User: How can a minibinder cover the greasy side of a helix while also satisfying the charged and polar groups around it? That is the problem posed by this site on a Roadblock/LAMTOR2 domain-containing protein from Nitrosopumilales.

The target sequence, possibly one domain of the protein: MKTISLEQSLGISNMCQDILSINPEIHFSCYINRNGRIVESKLCDDGLITDLTSQELEMRYIQCKLQSSMNKEFEDKIGRLDYTLICREYTLEFIFPFYEGVIFVVANKNILLSDTCKKISELLNLFGFDSEVSSFR

The starting binder: MKKKYRITLEFKDIEPAVYDFEADPESDELADKMYDYILLFIYQNKIFASDLEEAVDILISEIESAGEKSFFADGGLQSKDGGKLKITLKKLN

Folding the sequences together gives this model.
């Protein structure tokens, strides 16, 4: 059984923080792994994103992972899934495929949607878990 | 190369879920699909389960020699129902 390394955890944590820095209207970002569990998260405004209990949040994170997996069906025919957008009454939710899991982002609706999504995608493309790369000397 | 598998998910008196799927066991695809089917079952039925990484790892490691293998995951530390989730993986022809 393998656990996430400290370097991988720090890299994901830094990426979640960088996502918050893209736009002040973004107030939550996290990585949800293949098990549907949050590994790292960053919150900009305390308490703003949840009236949900801990159990309801766990189900919500599982839902995010499942939605992404279902939306990735048929990528070989209709194209790669870049992200899923959920527009709620007061918030926008973004689900970006990322390695074996997803990056989940919550923002206020007052944002430039295409610009924000492009910047998040660019950040995700720069990060990688490359455990097989080592300096050969 | 993709192979055919069946995953069966059972918890208490809930109607068992059975899914047939194809996956490449030499990549992460088999594990990813197993996780997705397990997550779907626990989401639909409000089950909290632990040991999912262990279950998937054990089932994948043994399936080629065993042909069929089961794992019993506890109902999770956050769950008070005390049940066991039975996860069965079967290699199909």

Model: Each swap has to be weighed for both shape and charge. All the structures and outcomes discussed here are computed predictions rather than laboratory measurements.

User: The first candidate has D28N and D32N, in the binder's first helix. D28 lies near the target's like-charged E100, and D32 forms a salt bridge with target R34. What happens?

Model: The predicted effect is positive, and this becomes the running best. N28 rests against target E100 and hydrogen-bonds to it, while N32 holds target R34 through a hydrogen bond. Relief of charge repulsion may outweigh the lost salt bridge, though neither swap is tested alone.

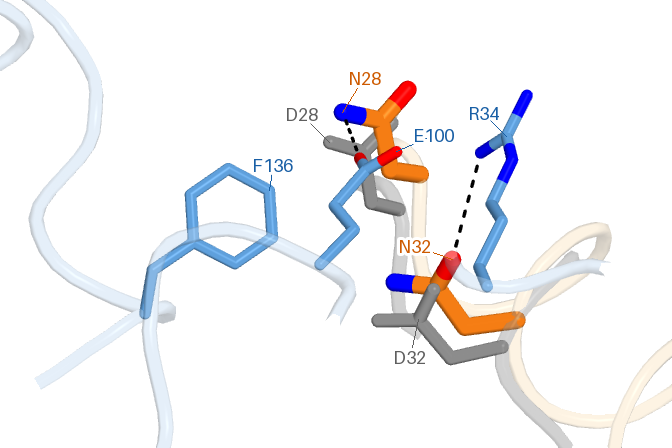
D28N and D32N near target R34, E100 and F136, with old side chains gray, new ones orange and target residues blue. Here and below, any dashes link polar atoms that lie close in one sampled model; the text counts only contacts that most of the models share.

User: What about L40V and I42M in the same helix? L40 grazes target L66, and I42 leans on target I62.

Model: This candidate is predicted to bind more weakly, so it is set aside. V40 settles against target L66, but M42 hardly reaches target I62. Loosening that hydrophobic contact may cost more than valine gains.

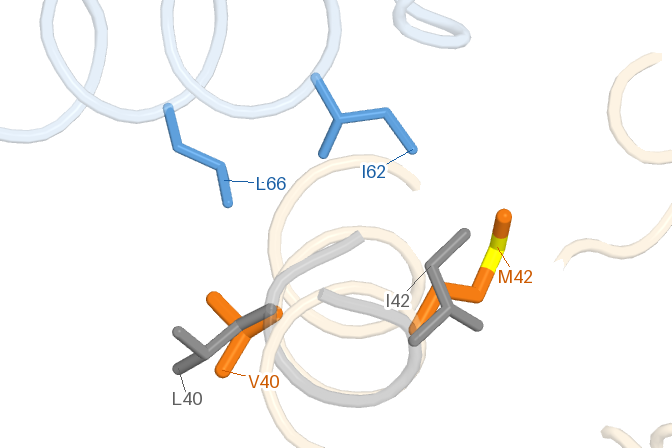
I42M and L40V beside target I62 and L66.

User: And D57E, in the second helix, where D57 has no lasting contact with the target?

Model: Predicted affinity is essentially unchanged, and D57 stays. Glutamate keeps the charge and likewise finds no stable partner.

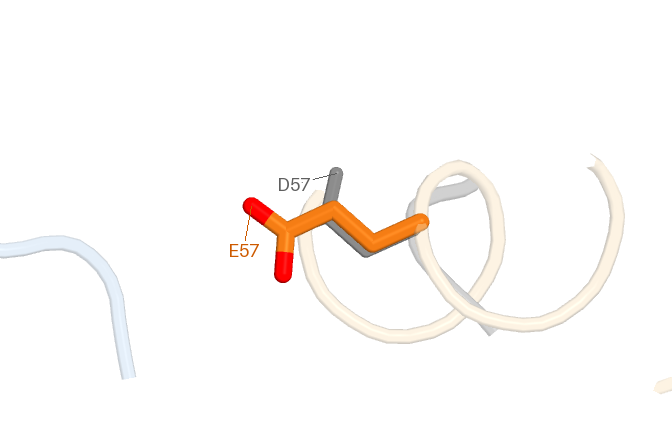
D57E, with no target residue near enough to draw.

User: Next come K46F and L52T. K46, in a loop, brushes target M59, while L52, in the second helix, lies against target N35.

Model: The pair is expected to reduce affinity and is dropped. F46 still only skims target M59, and T52 hydrogen-bonds to target N35. That bond may not repay the loss of leucine's packing, although removing the lysine could also matter.

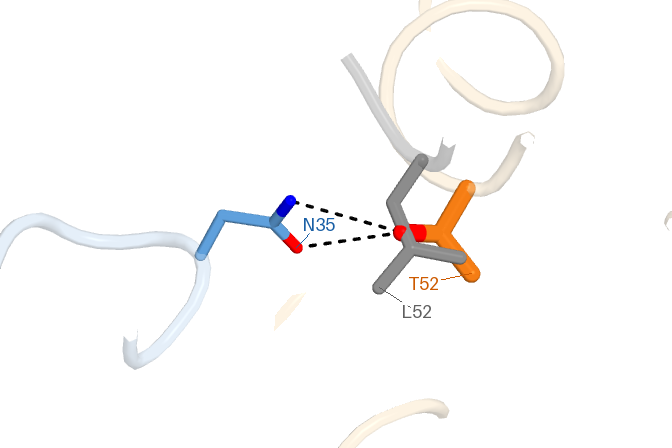
L52T beside target N35.

User: What does Y35A do? This first-helix tyrosine lies across the target's loop residues R34 and N35.

Model: It is expected to enhance affinity and joins the running best. A35 retains contact with target R34, while binder F48 gains contact with target Q55 and binder E53 with target N35. Removing the bulky ring plausibly lets the rest of the binder seat better.

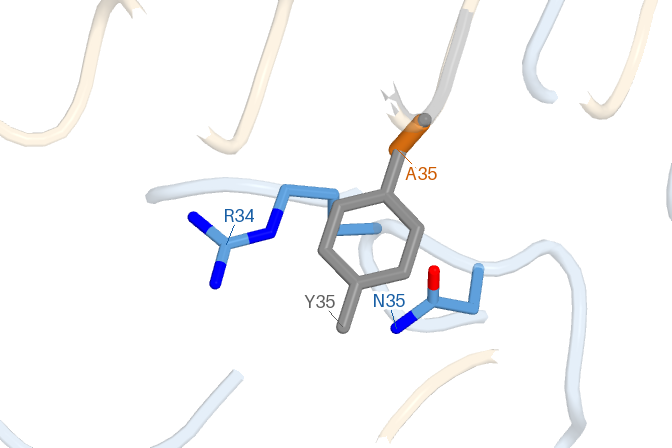
Y35A beside target R34 and N35.

User: How about N28W with A31E? In the first helix, N28 hydrogen-bonds to target E100 and A31 touches target R34.

Model: The predicted effect is negative, so neither is kept. W28 spreads over target K2, E100 and S135, and E31 forms a salt bridge with target K2 while still touching R34. These additions may be poor compensation for the lost hydrogen bond.

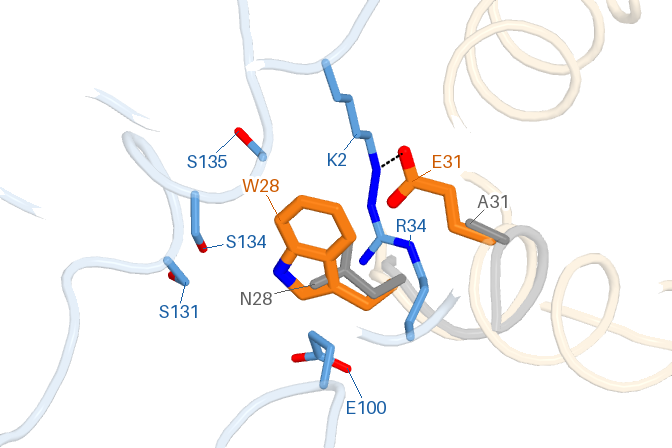
N28W and A31E among target K2, R34, E100, S131, S134 and S135.

User: Consider N32D and Y43L. N32 hydrogen-bonds to target R34. Y43, also in the first helix, covers target M59, I62, Q63 and L66, with a hydrogen bond to Q63.

Model: Weaker binding is predicted, and the running best stands. D32 restores the salt bridge, but L43 reaches only target M59 and Q63, without the hydrogen bond. Binder I42 also loses target I62, and binder F48 loses target E58. Leucine probably fills this patch less well, though the swaps are not separated.

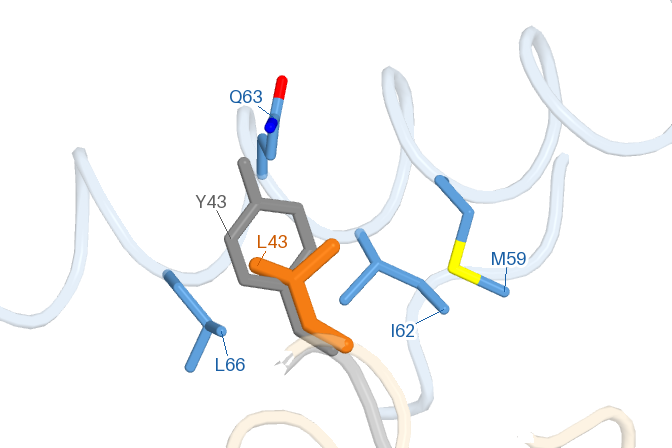
Y43L against target M59, I62, Q63 and L66.

User: What about D57G? In the current running best, D57 forms a salt bridge with target R137.

Model: This swap is expected to reduce affinity, so aspartate remains. G57 makes only a glancing contact with target F136. The ion pair disappears, and glycine's flexibility may also weaken the second helix.

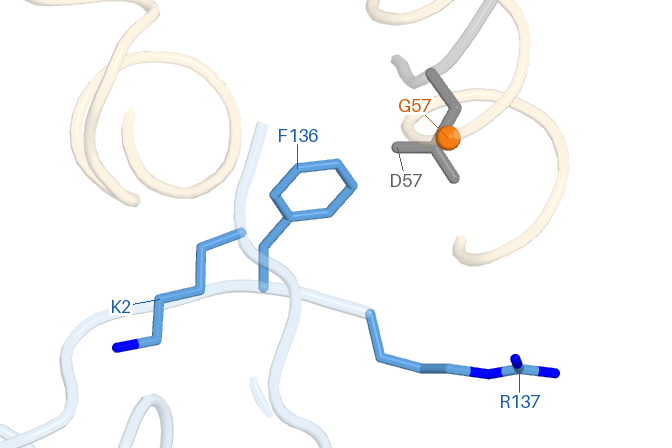
D57G near target K2, F136 and R137.

User: And L40I with S79H? L40 only skims target L66, as loop residue S79 does target Q55.

Model: The predicted effect is neutral, and neither carries forward. I40 sits more fully against target L66, while H79 stays marginal. As with valine earlier, closer contact from position 40 brings no evident benefit.

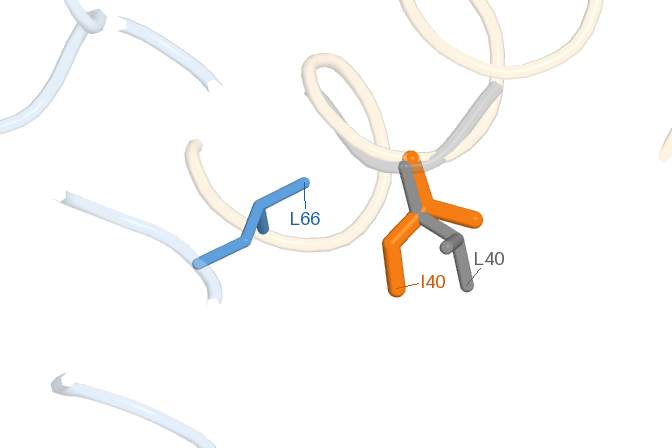
L40I beside target L66.

User: What of L39M and K46R? L39, in the first helix, nestles among target N35, I62, K65 and L66, and K46 now rests on target M59.

Model: This candidate is predicted to bind more tightly and becomes the running best. Both new side chains keep the same partners, and binder A35 gains contact with target N35. A subtly better fit is possible, but the contacts do not show which swap helps.

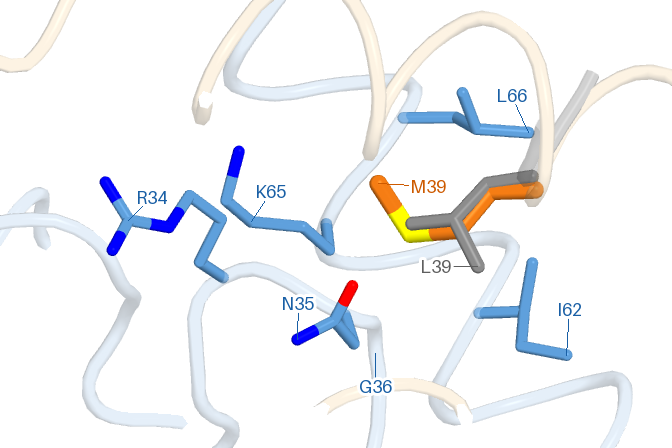
L39M among target R34, N35, G36, I62, K65 and L66.

User: Now take A31L, N32Y, Y43W and E53S together. A31 touches target R34, N32 hydrogen-bonds to target R34 and E100, and Y43 to target Q63. E53, in the second helix, hydrogen-bonds to target N33 and touches N35.

Model: The predicted effect is strongly negative, and all are discarded. L31, Y32 and W43 keep much the same neighbors, and S53 hydrogen-bonds to target N35. However, the hydrogen bonds you name vanish, as does the one from binder N28 to target E100. Extra bulk seems to disrupt the polar network, though no single swap can be blamed.

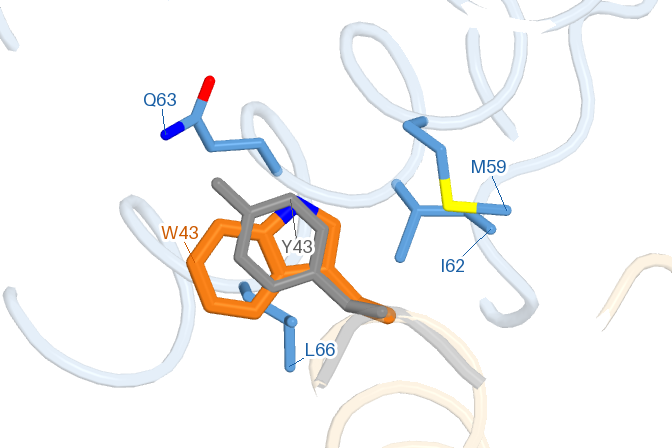
Y43W against target M59, I62, Q63 and L66.

User: How do L52M and E53K fare? L52 contacts target N35 and R37, and E53 still engages target N33 and N35.

Model: They are expected to reduce affinity and are left out. M52 keeps only target N35, while K53 turns to hydrogen-bond with the backbone of target K2. A looser hold on the loop around target N35 is a likely cause.

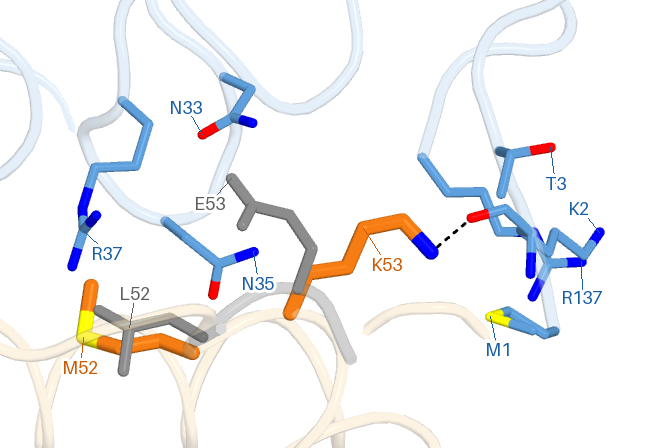
E53K and L52M near target M1, K2, T3, N33, N35, R37 and R137.

User: Another candidate combines M34I, M39L, I60V and K80E. M39 touches target N35, I62, K65 and L66. M34 in the first helix, I60 in the second and K80 in a loop have no persistent target partners.

Model: Tighter binding is predicted, making this the running best. L39 keeps the same partners, and binder Q78 gains a hydrogen bond to target Q55, while binder A31, A35 and E53 each lose some contact. The swaps away from the interface may adjust the binder's shape or charge, but the contacts leave the gain largely unexplained.

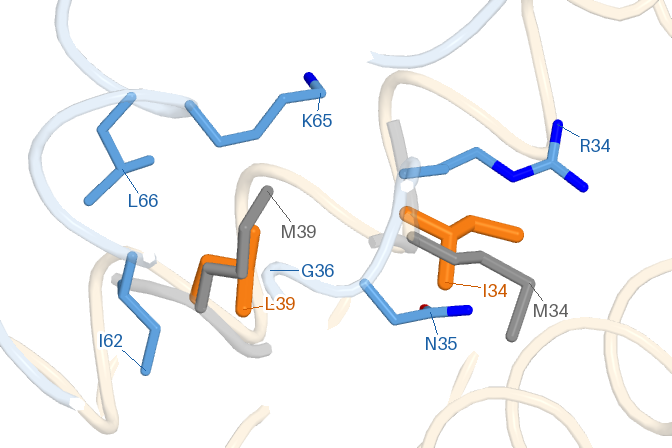
M39L and M34I, with target R34, N35, G36, I62, K65 and L66.

User: What does D57E do in this background, where D57 lies against target M1?

Model: Expected affinity stays about level, so D57 is retained. E57 touches target K2 and hydrogen-bonds to its backbone, apparently an even trade.

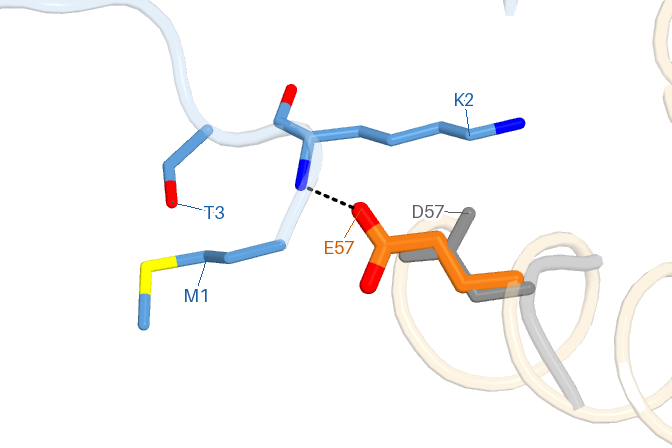
D57E near target M1, K2 and T3.

User: What about D36S, A49E, L52R and Q78N? First-helix D36 forms a salt bridge with target K65 and a hydrogen bond with S69, and L52 touches target N35. In the loops, A49 has a backbone hydrogen bond with target R37, and Q78 hydrogen-bonds to target Q55.

Model: The predicted effect is negative, and none is adopted. S36 merely brushes target L66 and S69, N78 loses its partner, and E49 makes its backbone bond with target E58 instead. R52 bonds to the backbone of target N35 but brings positive charge near target R37. Lost polar pairings and repulsion probably outweigh the gains, which include a salt bridge from binder D57 to target R34.

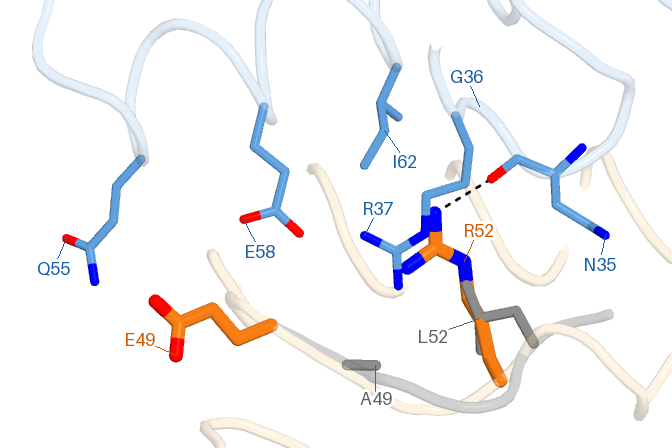
L52R and A49E among target N35, G36, R37, Q55, E58 and I62.

User: And A35V, L39K, E53Q and Q78E? A35 touches target R34, L39 sits among target N35, I62, K65 and L66, E53 grazes target N35, and Q78 bonds to target Q55.

Model: This candidate is predicted to bind far more weakly and is rejected. No reliable bound arrangement emerges, so its contacts are unknown. One suspect is K39, which would put a charge against hydrophobic residues and beside the target's positive K65.

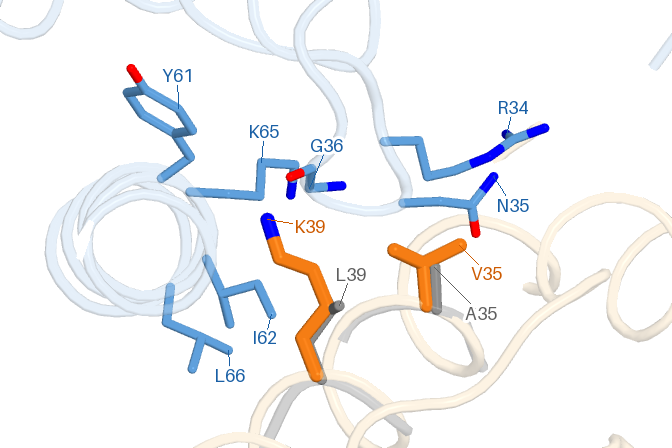
L39K and A35V laid onto the earlier design's pose, with target R34, N35, G36, Y61, I62, K65 and L66.

User: What happens with F11Y plus D57E? Loop residue F11 makes no regular target contact, and D57 touches target M1.

Model: The pair is expected to reduce affinity, leaving the running best in place. Y11 finds no target partner, and E57 just grazes target T3. Since D57E alone is neutral here, suspicion falls on F11Y, perhaps through the binder's own fold.

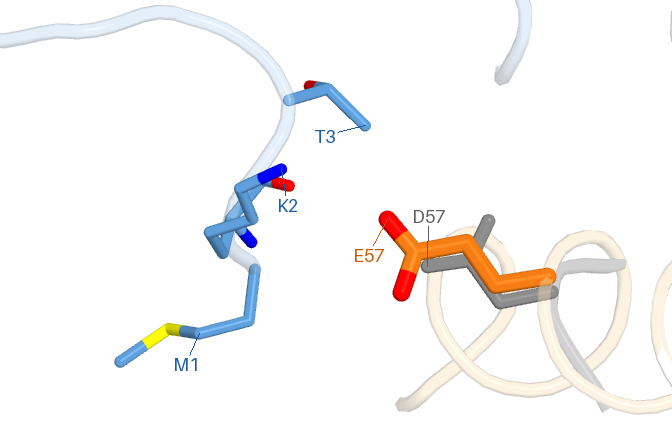
D57E beside target M1, K2 and T3.

User: Which design is best overall, and what does this target want?

Model: The best carries D28N, D32N, M34I, Y35A, K46R, I60V and K80E, and is predicted to bind far more tightly than the start, with a confidently modelled interface.

Its sequence: MKKKYRITLEFKDIEPAVYDFEADPESNELANKIADYILLFIYQNRIFASDLEEAVDILVSEIESAGEKSFFADGGLQSEDGGKLKITLKKLN

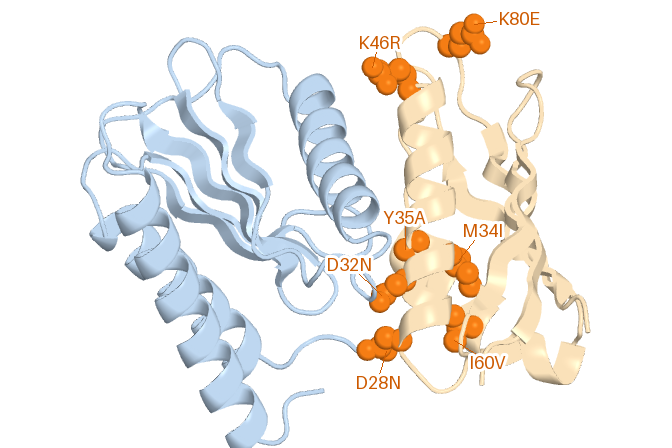
The whole final complex, with the target pale blue, the binder pale orange and side chains that differ from the start as orange spheres.

The predictions favor a hydrophobic center, with binder L39, I42, Y43 and F48 covering the target helix around M59, I62 and L66. Position 39 accepts leucine or methionine, and tyrosine at 43 supplies both a ring and a hydrogen bond to target Q63. Nearby, they favor small alanine at 35, leucine at 52 against target N35, and a long, positive side chain at 46 over target M59.

At the rim, they favor neutral amides at binder 28 and 32, facing target E100 and R34, aspartate at 36 for target K65 and S69, and glutamine at 78 for target Q55. Binder A49 adds a backbone bond with target R37, and either acidic residue serves at 57.

They disfavor glycine at 57. Less certainly, because these swaps come in combinations, they also argue against bulky aromatics at 28 and 32, replacing Y43, and positive charge at binder 39, 52 or 53.